The target is a glutaredoxin family protein from Tessaracoccus: MPSRVLLLTRTGCHLCEEAESAVAAVCEEVGASWRLVDVDTDANLRAHWTDHVPVTFVDGELHGRWFVEPDRLKQALATGVPDPMPVDWLPSASGPR

The starting binder is a 126-residue nanobody: EVQLQASGGGLVQAGGSLRLSCAASGRTYSIVTMAWFRQAPGKEREFVTAIRVLSGTTSYTDSVKGRFTISRDNAKNTVYLEMNSLKPEDTAVYYCATALEGTARIPTRAEQYDYWGQGTQVTVSS

Predicted structure:
Amino acid sequence: MPSRVLLLTRTGCHLCEEAESAVAAVCEEVGASWRLVDVDTDANLRAHWTDHVPVTFVDGELHGRWFVEPDRLKQALATGVPDPMPVDWLPSASGPR
Amino acid sequence: EVQLQASGGGLVQAGGSLRLSCAASGRTYSIVTMAWFRQAPGKEREFVTAIRVLSGTTSYTDSVKGRFTISRDNAKNTVYLEMNSLKPEDTAVYYCATALEGTARIPTRAEQYDYWGQGTQVTVSS
């Protein structure tokens, strides 16, 4: 149930589609899983992250924005200490704005 | 916390077509994969097809490839199953299901899905 990767997305976002495809390819290779959160479903997320989607988090930390580079994500998952996010985890409201 | 409502089943003659709908409500924004399973009388529930709702990646069981098409309307949180060239062997209760965890391979086992609809009956007469 907990996942090491979370992707903040938006409905109708072409970059988000590409980001999920890249996340899926990396997760296949390293044996990890991911979850999605739509930025528009939470007012704090929208206020802080709306211009940054898609946003990728790994083990509770900001990993990247707009694009997912597979080698960089793979290295973060391979070298980081696993700290899977609980199913109701959301990034801090004090994130980028 | 996700509710699923499947509809669109009915009675059709072999060679006919049907379109099933599965509407999701509740915490739909966390859904990664939506799938259709079916259960014929006296048989176990089996995987039919699934779609990743964000990327549109699909998977089909071999017996339905070329005849069934899964599609999505993310604005309505709804997936559709277009069923063509129906056979008596397709007779079953069709269930939609959702998974909230993304995995590299689209899950094909029922225990990998978190929320389930009540199902809709499809009957194909010969």
């Amino acid at each position: 149930m907990p996942s090491r990767v979370l992707l903040l997305t938006r409905t109708g976002c072409h970059l988000c589609e590409e980001a999920e495809s890249a996340v899926a390819a990396v997760c296949e290779e390293v044996g990890a899983s991911w979850r999605l959160v739509d930025v528009d479903t939470d007012a704090n997320l929208r206020a802080h992250w709306t211009d940054h989607v898609p946003v990728t988090f790994v083990d509770g930390e900001l990993h990247g924005r707009w694009f997912v580079e597979p080698d960089r994500l793979k290295q973060a998952l391979a070298t980081g200490v696993p700290d899977p996010m609980p199913v109701d985890w959301l990034p801090s409201a004090s994130g980028p704005r | 916390e996700v509710q699923l409502q499947a509809s669109g089943g009915g009675l059709v003659q072999a060679g006919g077509s049907l379109r099933l709908s599965c509407a999701a409500s509740g915490r739909t924004y966390s859904i990664v994969t939506m799938a259709w399973f079916r259960q014929a009388p006296g048989k176990e529930r089996e995987f039919v097809t699934a779609i990743r709702v964000l990327s549109g990646t699909t998977s089909y069981t071999d017996s339905v490839k070329g005849r069934f098409t899964i599609s999505r309307d993310n604005a309505k949180n709804t997936v559709y199953l277009e069923m063509n060239s129906l056979k008596p062997e397709d007779t079953a209760v069709y269930y939609c299901a959702t998974a909230l965890e993304g995995t590299a391979r689209i899950p094909t086992r029922a225990e990998q899905y978190d929320y389930w609809g009540q199902g809709t009956q499809v009957t194909v007469s010969s």

The site spans an acidic target helix from Cys16 to Glu28, a neighbouring strand that includes Trp34 and Leu36, and nearby loops. Residues are numbered sequentially along each chain, without antibody numbering. Every structure and outcome here is computed, and none has been checked by experiment.

The model cannot place the starting binder reliably, so Gly102 in its CDR3 loop has no known partner. Is predicted binding diminished with lysine in place of Gly102? Yes, it is. The placement stays uncertain, leaving no contacts to explain why, and the start remains the running best.

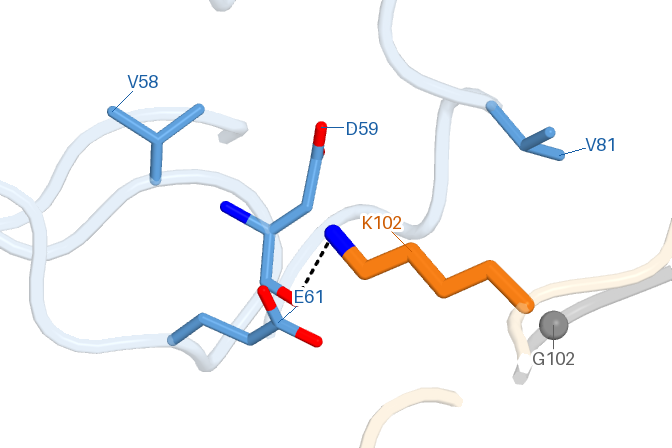
Lysine in place of Gly102 near target Val58, Asp59, Glu61 and Val81, with the old binder overlaid on the new pose (old side chain gray, new orange, target blue). Throughout, dashed lines are the polar contacts of just the one model drawn; the discussion ignores those that don't recur across predictions.

The binder's Ala110, also in CDR3, likewise has no known partner. Can you tell whether proline in place of Ala110 loses or gains predicted affinity? It gains, and this design becomes the running best. Pro110 makes no consistent contact with the target, so the benefit may be indirect, perhaps from stiffening the loop.

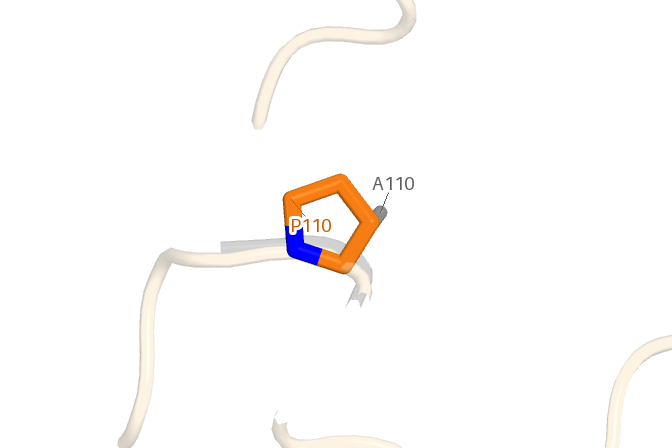
Proline in place of Ala110, with no target residue near enough to draw.

The binder's Arg52, in CDR2, now rests against target Trp34, while its Arg105, in CDR3, grazes target Glu28. What would you anticipate from threonine in place of Arg52 plus serine in place of Arg105? A steep decline in predicted binding, with no reliable placement. Losing two long, positive side chains beside an acidic helix is a plausible cause, though their shares cannot be separated.

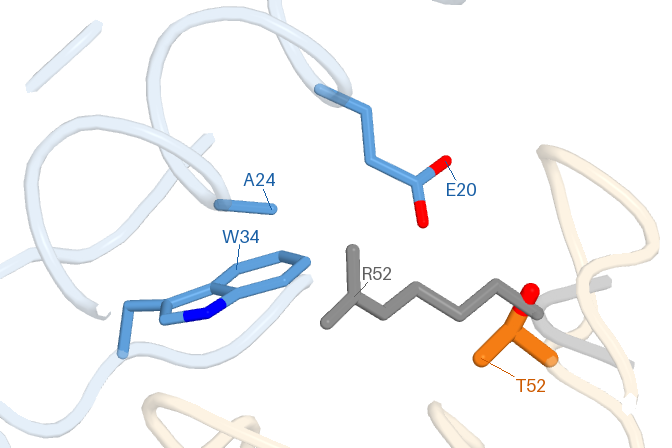
Threonine in place of Arg52, with target Glu20, Ala24 and Trp34.

Ala104 in CDR3 sits against target Glu28. Does glycine in place of Ala104 weaken or strengthen predicted binding? It strengthens it greatly, and the edit joins the running best. Gly104 lightly touches target Ala24, Cys27, Glu28 and Trp34, and the binder's Arg105 now lies against Glu28. Removing the methyl group probably lets the loop settle closer to the helix, or bend in a way that suits glycine.

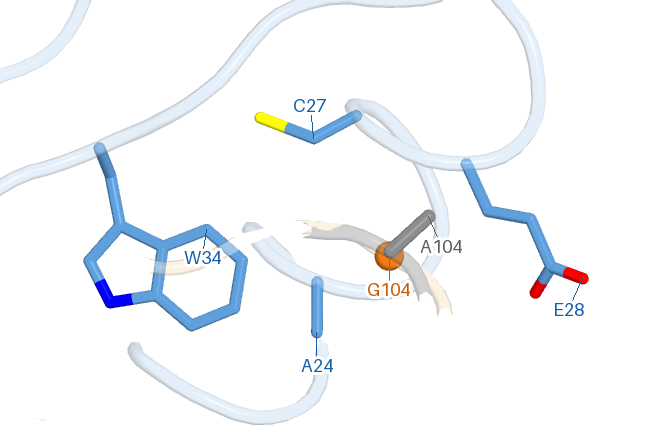
Glycine in place of Ala104, with target Ala24, Cys27, Glu28 and Trp34.

Next door, the binder's Thr103 brushes target Ala32, Ser33 and Trp34. Is modelled binding diminished with asparagine in place of Thr103? Yes, severely, and the model loses confidence in the pose. Such light contacts hardly explain this, but threonine's branched side chain may help shape the loop.

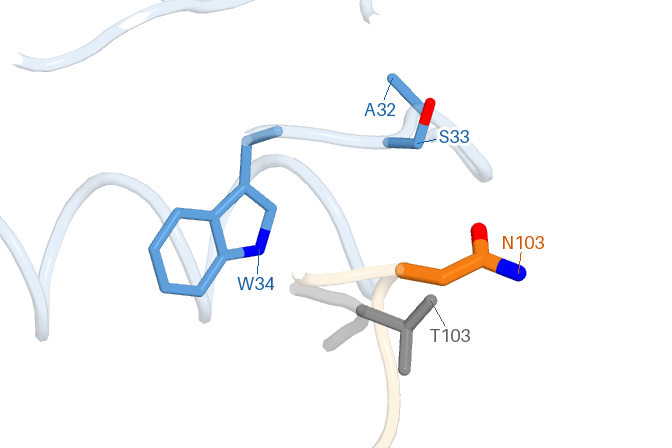
Asparagine in place of Thr103, with target Ala32, Ser33 and Trp34.

Arg27 in CDR1 skims target Val87, and Leu54 in CDR2 lies against target Cys16, Glu17, Glu20 and Leu36. With leucine in place of Arg27 and valine in place of Leu54, is predicted affinity lost or gained? It is gained, and both edits carry forward.

Leu27 has no lasting target contact, while Val54 keeps Cys16, Glu20 and Leu36. Elsewhere in the binder, Ser55 meets target Glu17, and Ser30 meets target Leu36 and hydrogen-bonds to the backbone of Asp38. The binder's Tyr29 lets go of target Asp38 and Thr41. The smaller valine may let the loops reseat, but neither edit can be credited alone.

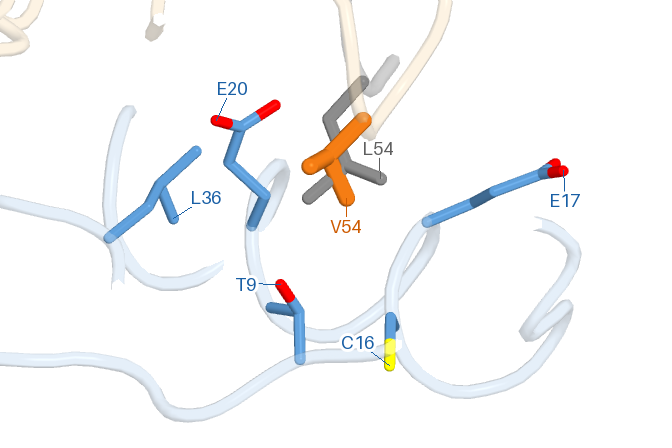
Valine in place of Leu54, with target Thr9, Cys16, Glu17, Glu20 and Leu36.

The binder's Thr103 now just brushes target Trp34, and Gly104 keeps its light contacts with the helix and Trp34. What would you expect from serine in place of Thr103 and alanine in place of Gly104? A large predicted decline, with no dependable pose. Restoring alanine undoes an earlier gain, which makes it a suspect, although serine may contribute.

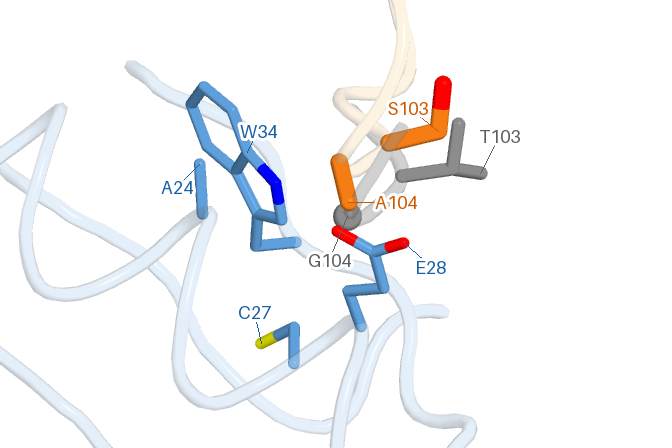
Alanine in place of Gly104 and serine in place of Thr103, with target Ala24, Cys27, Glu28 and Trp34.

The binder's Arg52 now lies against both Glu20 and Trp34 of the target, and Leu100 in CDR3 grazes target Trp34 and Arg35. Do lysine in place of Arg52 and tyrosine in place of Leu100 weaken or strengthen predicted binding? They weaken it sharply, and the placement becomes uncertain. Lysine keeps the charge but lacks arginine's flat guanidinium group, and tyrosine adds bulk. Either could be responsible.

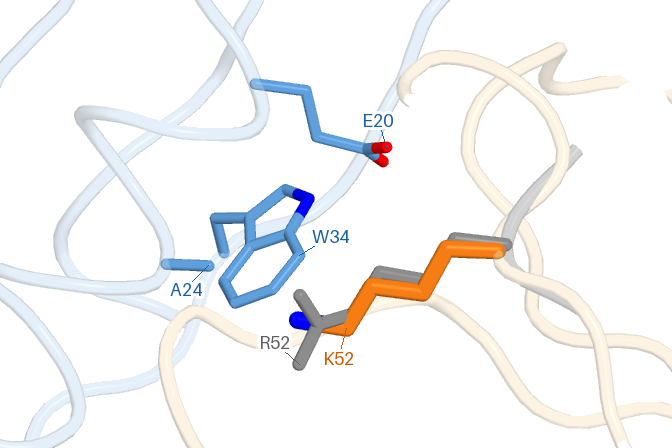
Lysine in place of Arg52, overlaid on the earlier pose, with target Glu20, Ala24 and Trp34.

The binder's Gly104 sits close to target Ala24, Cys27, Glu28 and Trp34. Is predicted binding diminished with tyrosine in place of Gly104? Yes, greatly, and no trustworthy pose emerges. There is probably no room for a ring where the backbone comes so near the target.

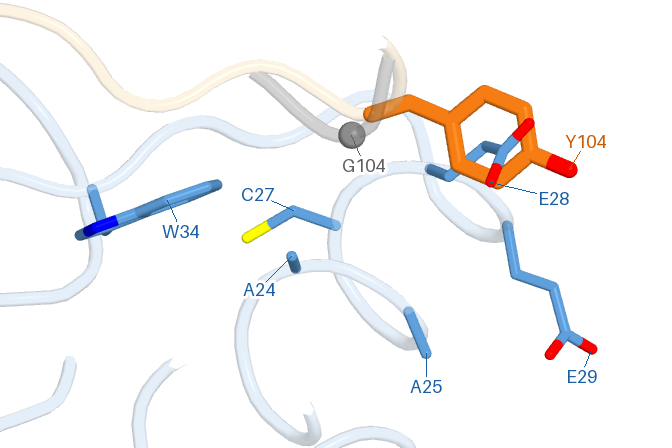
Tyrosine in place of Gly104, overlaid on the earlier pose, with target Ala24, Cys27, Glu28 and Trp34.

The binder's Arg52 spans helix and strand through target Glu20 and Trp34. Would asparagine in place of Arg52 lose or gain predicted affinity? It loses a great deal, and the model cannot settle on a placement. Short and neutral, asparagine probably cannot reach across that gap or complement the glutamate's charge.

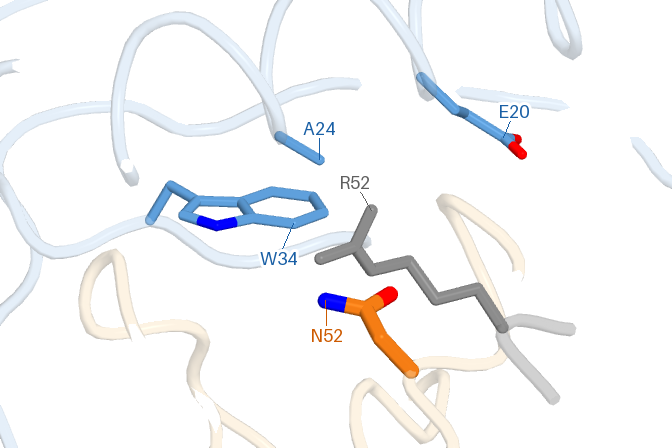
Asparagine in place of Arg52, with target Glu20, Ala24 and Trp34.

With the same target partners, Glu20 and Trp34, what would you anticipate from tyrosine in place of Arg52? A large decline in predicted binding. Tyr52 still lies against Trp34, but the Glu20 contact is gone. A flat side chain seems to suit the tryptophan, while the position as a whole may also need arginine's reach and charge.

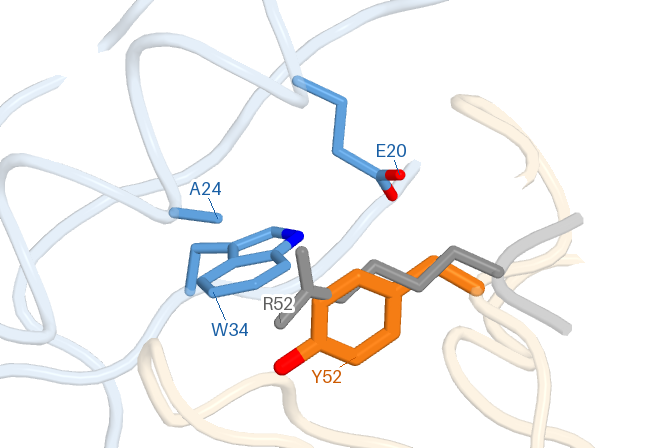
Tyrosine in place of Arg52, with target Glu20, Ala24 and Trp34.

The binder's Arg105 rests against target Glu28 and forms a salt bridge with it. Does asparagine in place of Arg105 weaken or strengthen modelled binding? It weakens it, though less drastically than the edits at position 52. Asn105 only grazes Glu28, and the missing salt bridge is the likely cost.

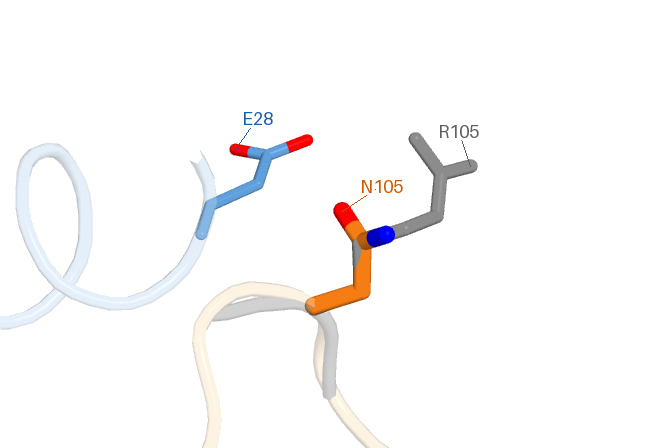
Asparagine in place of Arg105, with target Glu28.

Target Glu28 is also among the light contacts of the binder's Gly104, along with Ala24, Cys27 and Trp34. Is predicted binding diminished with lysine in place of Gly104? Yes, heavily, and the pose becomes unreliable. Any attraction to the glutamate is apparently outweighed by the difficulty of fitting a side chain here.

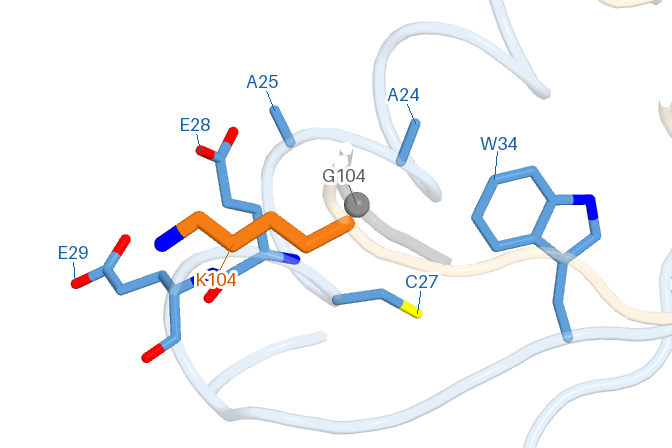
Lysine in place of Gly104, overlaid on the earlier pose, with target Ala24, Cys27, Glu28 and Trp34.

Among those neighbours of Gly104, target Ala24, Cys27 and Trp34 are largely nonpolar. Does leucine in place of Gly104 lose or gain predicted affinity? It loses heavily, with no convincing placement. Aromatic, charged and aliphatic side chains have all fared badly, which points to space or backbone shape as the constraint.

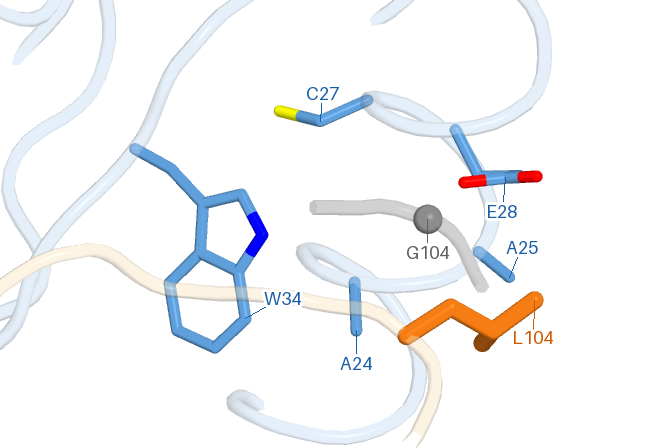
Leucine in place of Gly104, with target Ala24, Cys27, Glu28 and Trp34.

Over in CDR1, Tyr29 leans on target Val87 and Asp88. What would you expect from glutamine in place of Tyr29? Essentially no change in predicted binding, so the running best keeps tyrosine. Gln29 hydrogen-bonds to target Arg35 and the backbone of Val87, and these bonds seem to offset the lost ring packing.

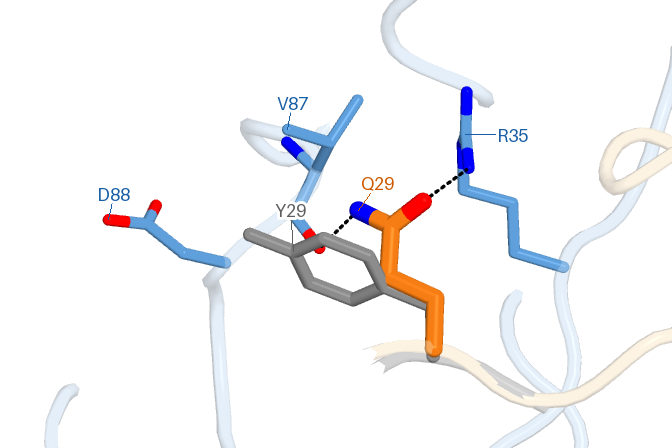
Glutamine in place of Tyr29, with target Arg35, Val87 and Asp88.

The binder's Arg52 and Gly104 both meet target Trp34, with the arginine also reaching Glu20 and the glycine skimming the helix farther along. Do lysine in place of Arg52 and threonine in place of Gly104 weaken or strengthen predicted binding? They weaken it greatly, leaving the pose unresolved. Crowding at position 104 could be enough, so this design says little about lysine itself.

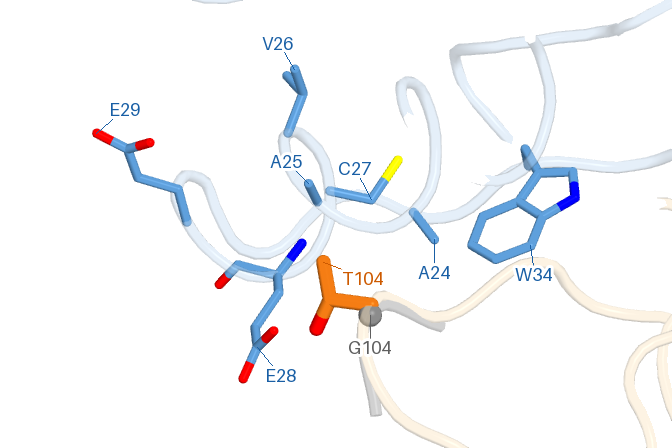
Threonine in place of Gly104, overlaid on the earlier pose, with target Ala24, Cys27, Glu28 and Trp34.

Ser55 in CDR2 nestles against target Glu17 and Glu20, hydrogen-bonding to Glu20 through both backbone and side chain, while the binder's Thr103 brushes target Trp34. Is predicted binding diminished with aspartate in place of Ser55 and arginine in place of Thr103? Yes, sharply, and the placement is again in doubt. The glutamates would probably repel aspartate, but arginine could also disturb CDR3.

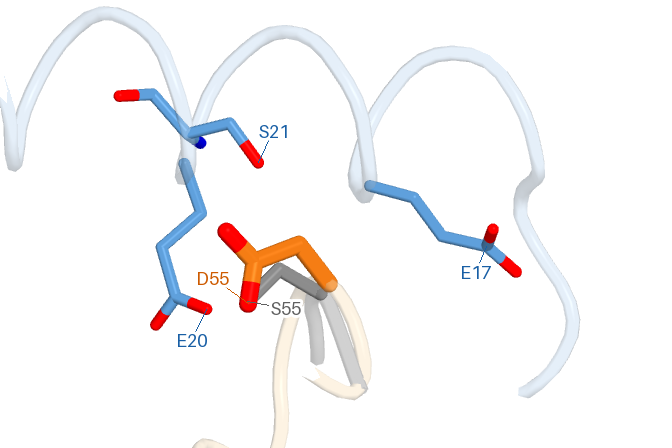
Aspartate in place of Ser55, overlaid on the earlier pose, with target Glu17, Glu20 and Ser21.

In CDR2, Thr57 lightly touches target Ser21, near where Arg52 meets target Glu20 and Trp34. With isoleucine in place of Arg52 and serine in place of Thr57, is predicted affinity lost or gained? Much is lost, along with any reliable pose. Isoleucine is the likelier cause, given the other results at position 52, though it was not tried alone.

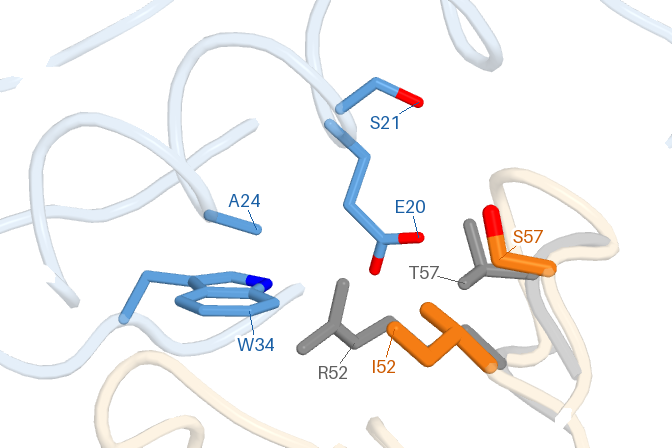
Isoleucine in place of Arg52 and serine in place of Thr57, with target Glu20, Ser21, Ala24 and Trp34.

The best design overall carries Leu27, Val54, Gly104 and Pro110. It is predicted to bind far better than the start, and its interface is modelled with confidence.

Its sequence is: EVQLQASGGGLVQAGGSLRLSCAASGLTYSIVTMAWFRQAPGKEREFVTAIRVVSGTTSYTDSVKGRFTISRDNAKNTVYLEMNSLKPEDTAVYYCATALEGTGRIPTRPEQYDYWGQGTQVTVSS

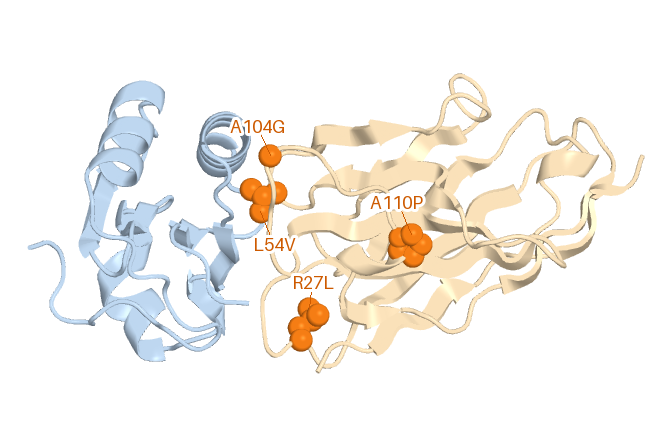
The final complex, with the target pale blue, the binder pale orange and the changed side chains as orange spheres.

Along this target's acidic helix, the predictions favor positive charges and hydrogen-bond donors. The binder's Arg52 spans target Glu20 and Trp34, Arg105 pairs with Glu28, and Ser55 hydrogen-bonds to Glu20. The framework's Arg72, never edited, forms a salt bridge with Glu17.

Beside the helix, the modelled interface uses compact side chains. The binder's Val54 covers target Cys16, Glu20 and Leu36, Val32 meets Trp34 and Leu36, and Ser30 touches Leu36 while bonding to the backbone of Asp38. In CDR3, Glu101 hydrogen-bonds to target Ser3 and Ser33, and Gly102 pairs backbone to backbone with Trp34. The predictions favor glycine at 104, threonine at 103 and proline at 110, probably for the loop shape they allow, while position 29 accepts either tyrosine or glutamine.

Above all, the predictions argue against replacing Arg52 or adding any side chain at 104. They also disfavor lysine at 102, giving up the salt bridge at 105 and, more tentatively, placing a negative charge at 55.